Client: Which surface does this minibinder cover on its target, a DUF2190 family protein?
Target: MANTFKLKTKPSLTTSLAAYYTVPSSTTAVVLGISLANITSGSVTADVLVVSDTSDTETNANTYLGKGLPIPAGGTLEIMQGNKLVLQTTDAIQAKASATSSVDLLISVMEIT
Starting binder: SSESSSLTEEQKEEKKQFQKQFAKAFKKMMKNIEKRASGGSEKLRKNLEKIYQKMQKNFQEFFEEEFARQRQRS

In silico complex, binder last:
């Protein structure tokens, strides 16, 4: 069993949900942190969705970690707040922002293979 | 948990190496954000430093839990 810590960054979310981290094959991922940074001078919102597309037992419904999360100008939000989210192969973290070129995403994860 | 948080010297070095790698990656990300940010960059920097501190705390707590689990294997 090997543990690999990764930091996934995605500058400039779009206004449509898209996956920015997908758990690799034969991997369990422990999501340790998700941060959202509003790099603009205006207020925006962001959505973060967990897509549960696992082949190990059952298909779970997709579930928001946060929807319409308000981020003021120059603000940041960290949504895990010390909690851990365990994902399996093909599960994904999707996100969007209310405006283009406004929110940067960072995901801190440990992958167990 | 009654598990002590003391680490061996090797485990302290592993923790230090992970923290250095994480700090380096985060610093690079902050520089990229600062190049693209509009508005007051000092407020954004302060908020990003707060996020960094939260994520480092989460990493430290998780690393100590993983160490406790691995000690039970020996």

Consultant: Binder helices 2 and 3 lie across a largely hydrophobic face of strands, including target F5, L7, L32 and L106, and reach the loops at target I39 and A73. All structures and binding changes here are computed, not measured.

Client: Binder F62, in helix 3, rests on target F5, V30, L32, K84 and M110. Does F62V undermine the starting design?

Consultant: No, predicted binding keeps pace. Valine reaches only target L32 and K84, so the ring seems dispensable here. The start remains the incumbent, our best design so far.

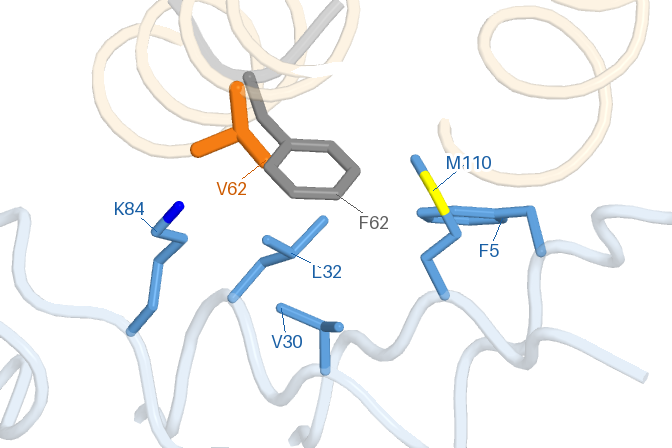
F62V near target F5, V30, L32, K84 and M110, with the old side chain gray, the new one orange and target residues blue. Throughout, dashed lines are the polar contacts of just the one model drawn; some don't hold up in repeat predictions, and the text doesn't count them.

Client: I51, in helix 3, lies against target T76, L77 and E78. Tell me whether I51R binds better or worse.

Consultant: Neither; modelled binding is about equal, so the incumbent stays. Arginine hydrogen-bonds to target T76 and touches E78, perhaps offsetting the lost packing.

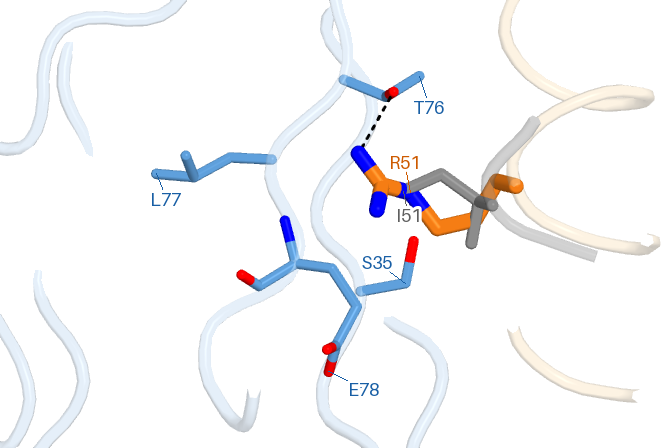
I51R with target S35, T76, L77 and E78.

Client: L44, in helix 3, contacts target I39 and G74. True or false: L44E makes a weaker binder.

Consultant: True, by prediction, and it is dropped. No reliable pose emerges, but a charge probably suits that nonpolar spot poorly.

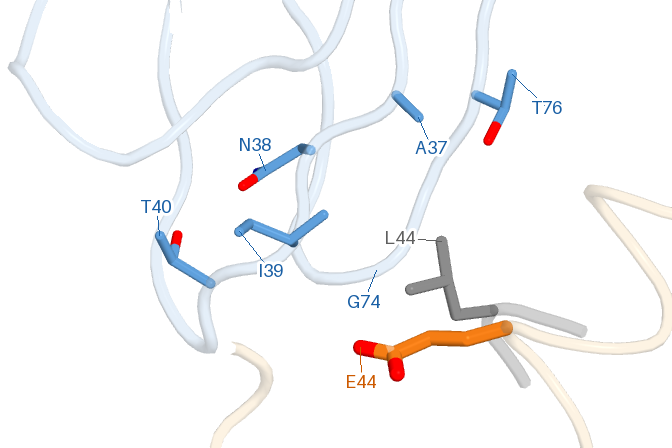
L44E near target I39, G74 and T76.

Client: F18, in helix 2, leans on target F5. Assess whether F18D damages binding.

Consultant: It doesn't; computed binding is stable, and the incumbent stands. Aspartate touches target T4 and F5 and hydrogen-bonds to the F5 backbone, which may compensate for the ring. Elsewhere, contacts come and go, and binder N47 loses its hydrogen bond to target G74.

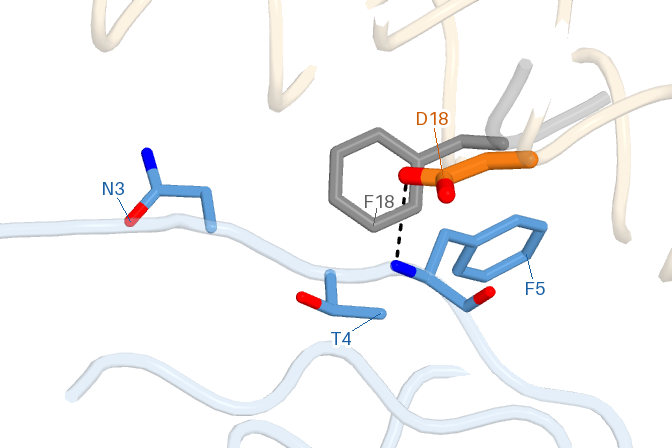
F18D by target N3, T4 and F5, with the old binder overlaid on the new pose.

Client: Q19, in helix 2, has no consistent target contact. Is Q19L harmful or helpful?

Consultant: Helpful, the prediction says, so it joins the incumbent. Leucine makes no lasting contact either, and binder M55 loses target L106. The contacts don't explain the gain; leucine might stabilize the binder's own helix.

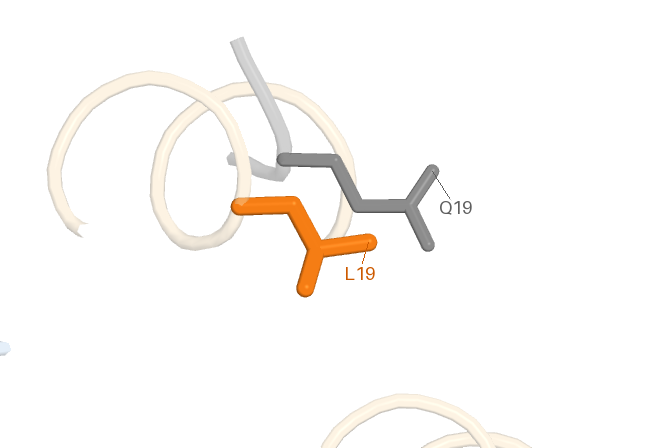
Q19L, with no target residue close enough to draw.

Client: N58, in helix 3, sits against target G82. Is N58F an upgrade over the Q19L incumbent?

Consultant: No, it's a predicted downgrade, with no trustworthy pose. A large ring may fit badly against that target loop.

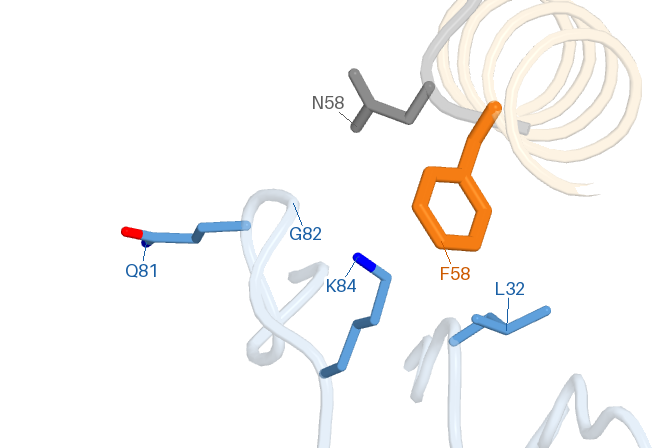
N58F near target L32, Q81, G82 and K84.

Client: Back to binder L44, on target I39 and G74. Does L44A undermine the incumbent?

Consultant: Yes, severely in the model, and the pose is again uncertain. Since uncharged alanine also loses out, this site probably needs leucine's hydrophobic bulk.

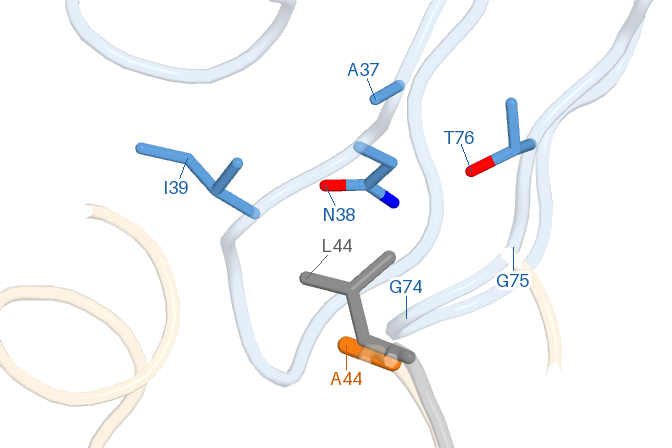
L44A near target I39, G74 and T76.

Client: Binder A37, in the loop between the helices, only grazes target I39. Does A37E leave binding better or worse?

Consultant: Worse, as computed. Glutamate does lie against target I39, while target L106 trades binder F26 for F22. Placing a charge beside a hydrophobic side chain may be the cost.

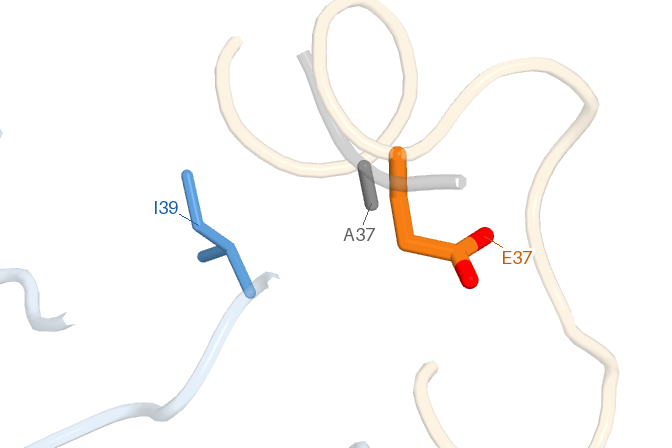
A37E beside target I39.

Client: Q21, in helix 2, brushes target F5 and L7. True or false: Q21F weakens binding.

Consultant: True, it is expected to be weaker. The ring merely skims target L7. Binder M55 regains target L106, but F26 loses it and binder F59 leaves target S108, so the ring seems to disturb packing while adding little.

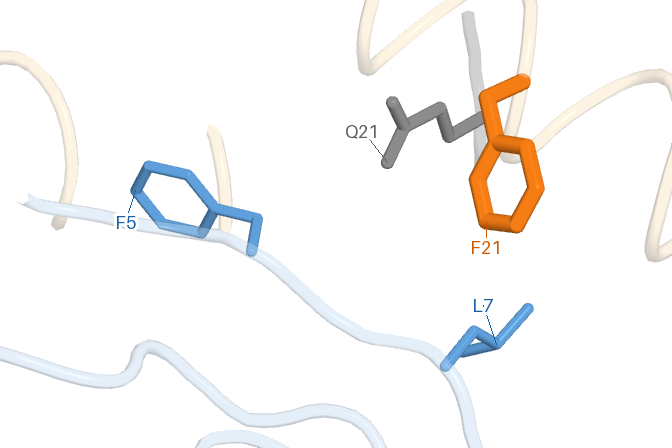
Q21F with target F5 and L7.

Client: N47, in helix 3, hydrogen-bonds to the backbone of target G74. Assess whether N47Y damages binding.

Consultant: It does; predicted binding suffers and the placement is unreliable. Tyrosine may be too big for a spot where short asparagine meets the backbone.

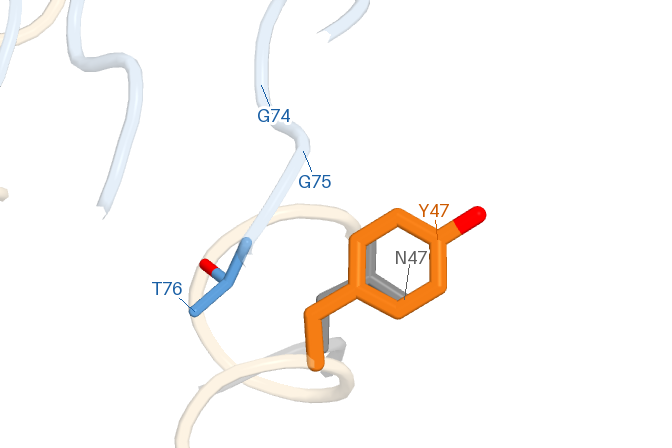
N47Y near target G74, G75 and T76.

Client: F67, in helix 3, hardly reaches target N3. Is F67Y harmful or helpful?

Consultant: Apparently neither, in the model. Tyrosine hydrogen-bonds to target N3 and rests on N3 and M110, but these peripheral contacts seem to add little. The incumbent still carries only Q19L.

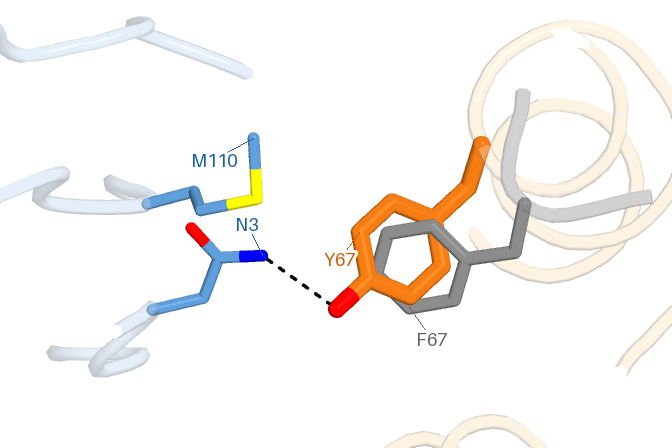
F67Y with target N3 and M110.

Client: G40, in the binder's loop, holds no regular target contact. Is G40P an upgrade?

Consultant: Yes, a predicted upgrade, and the new incumbent is Q19L+G40P. Proline settles on target A73 and G74, binder G39 gains a backbone-to-backbone hydrogen bond with target I39, and binder I51 reaches target S35. Proline restricts the backbone, so it plausibly holds the loop in a shape that fits.

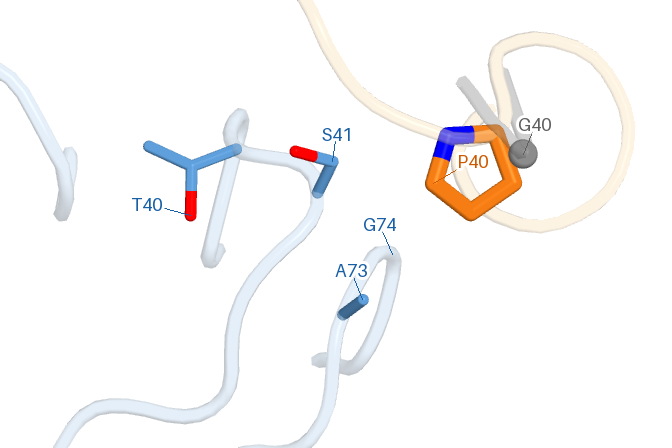
G40P near target T40, S41, A73 and G74.

Client: Binder I51 now spans target S35, T76, L77 and E78. Does I51F undermine that incumbent?

Consultant: Yes, modelled binding falls. The ring keeps target S35 and E78 and reaches L106, but abandons T76 and L77, while binder F26 loses target L106 and binder I33 loses target D104. Arginine was tolerated and retained target T76, so ring shape may matter more than size.

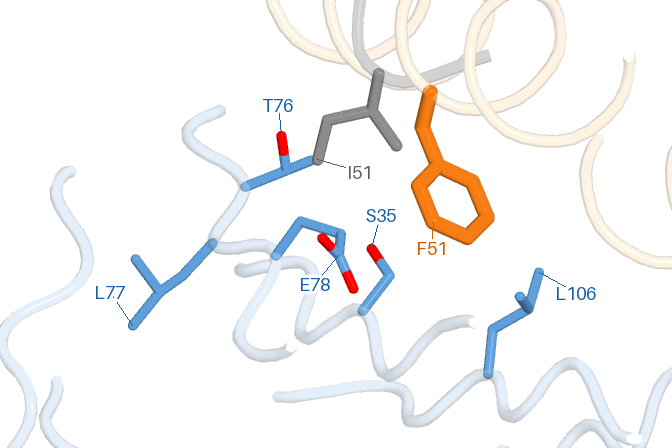
I51F with target S35, T76, L77, E78 and L106.

Client: F59, in helix 3, contacts target L32 and S108. Tell me whether F59M binds better or worse.

Consultant: Far better, by prediction, making Q19L+G40P+F59M the incumbent. Methionine lies on target F5 and L32, and binder F18 gains target N3, T4 and M110. A flexible hydrophobic chain probably lets this end of the interface seat more closely than a rigid ring does.

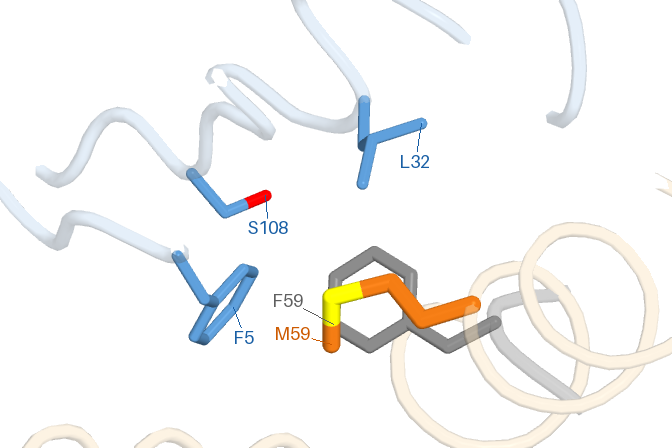
F59M with target F5, L32 and S108.

Client: M55, in helix 3, covers target G33 and E78. True or false: M55Q makes a weaker binder.

Consultant: True, much weaker in the prediction. Glutamine hydrogen-bonds to target E78 and S108 but leaves G33; binder I51 loses target L77, and binder F63 loses target L32. The new bonds likely cannot repay burying an amide in place of methionine.

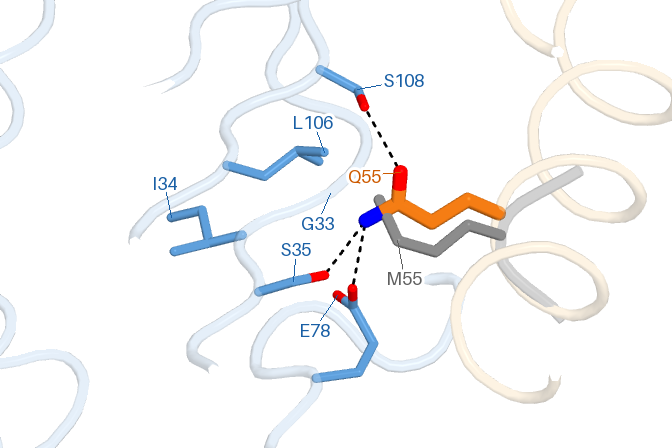
M55Q near target G33, S35, E78, L106 and S108.

Client: E66, in helix 3, rests on target M110. Assess whether E66L damages binding.

Consultant: It does; computed binding suffers greatly. Leucine still touches target M110, yet binder Q21, N58 and F63 lose target F5, G82 and L32, respectively. That suggests the helices shift, though the local contact doesn't reveal why.

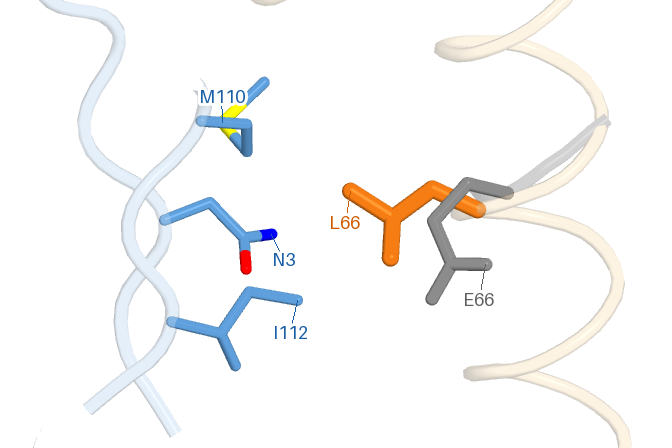
E66L near target N3, M110 and I112.

Client: Binder N58 still meets target G82. Is N58F harmful or helpful on the present incumbent?

Consultant: Very harmful, according to the model. This time there is a pose, with the ring on target Q81 and G82, but binder F18 loses target T4 and M110, and binder Q21 loses target F5. The extra bulk may lever helix 2 away, and a poor fit would also account for the earlier result.

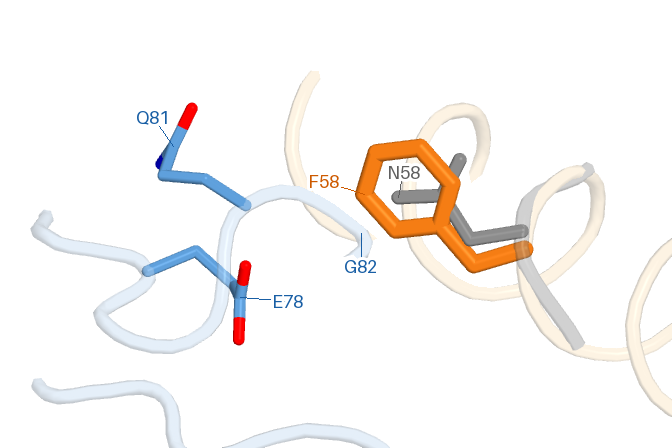
N58F with target E78, Q81 and G82.

Client: Which design comes out best?

Consultant: Q19L+G40P+F59M, with a confidently modelled interface and predicted binding far better than the start's.
Final binder: SSESSSLTEEQKEEKKQFLKQFAKAFKKMMKNIEKRASGPSEKLRKNLEKIYQKMQKNMQEFFEEEFARQRQRS

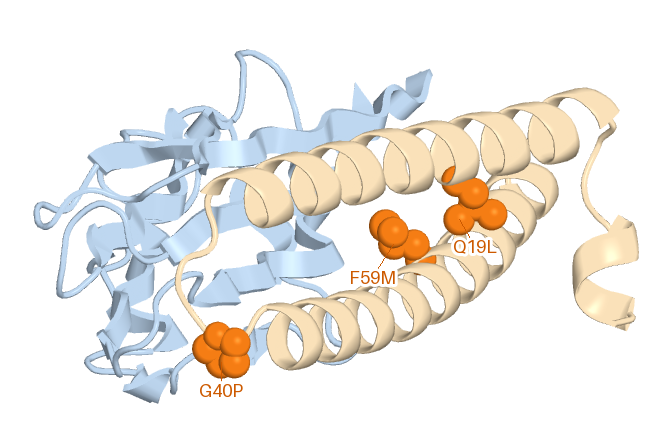
The final complex, with the target pale blue, the binder pale orange and side chains that differ from the start as orange spheres.

Client: What does this target want from a binder?

Consultant: The predictions favor hydrophobic side chains that fit its strands: flexible M59 on target F5 and L32, M55 over target G33, and I51 along target T76 to E78. Binder F22, F26 and M29 cover target L7 and L106, and binder R36 forms a salt bridge with target D104, though no round mutates these.

At the loop end, they favor bulky, nonpolar L44 against target I39, rigid P40 on target A73 and G74, and compact N47 bonded to the target's backbone. Binder L19 helps without steady contact, and E66 is best kept. Binder positions 18, 62 and 67 tolerate the mutations tried, at least in earlier incumbents.

They disfavor new aromatic rings at binder positions 21, 47, 51 and 58, glutamate at 37 or 44, alanine at 44 and glutamine at 55. An added contact or hydrogen bond does not by itself improve predicted binding, particularly when packing is lost elsewhere.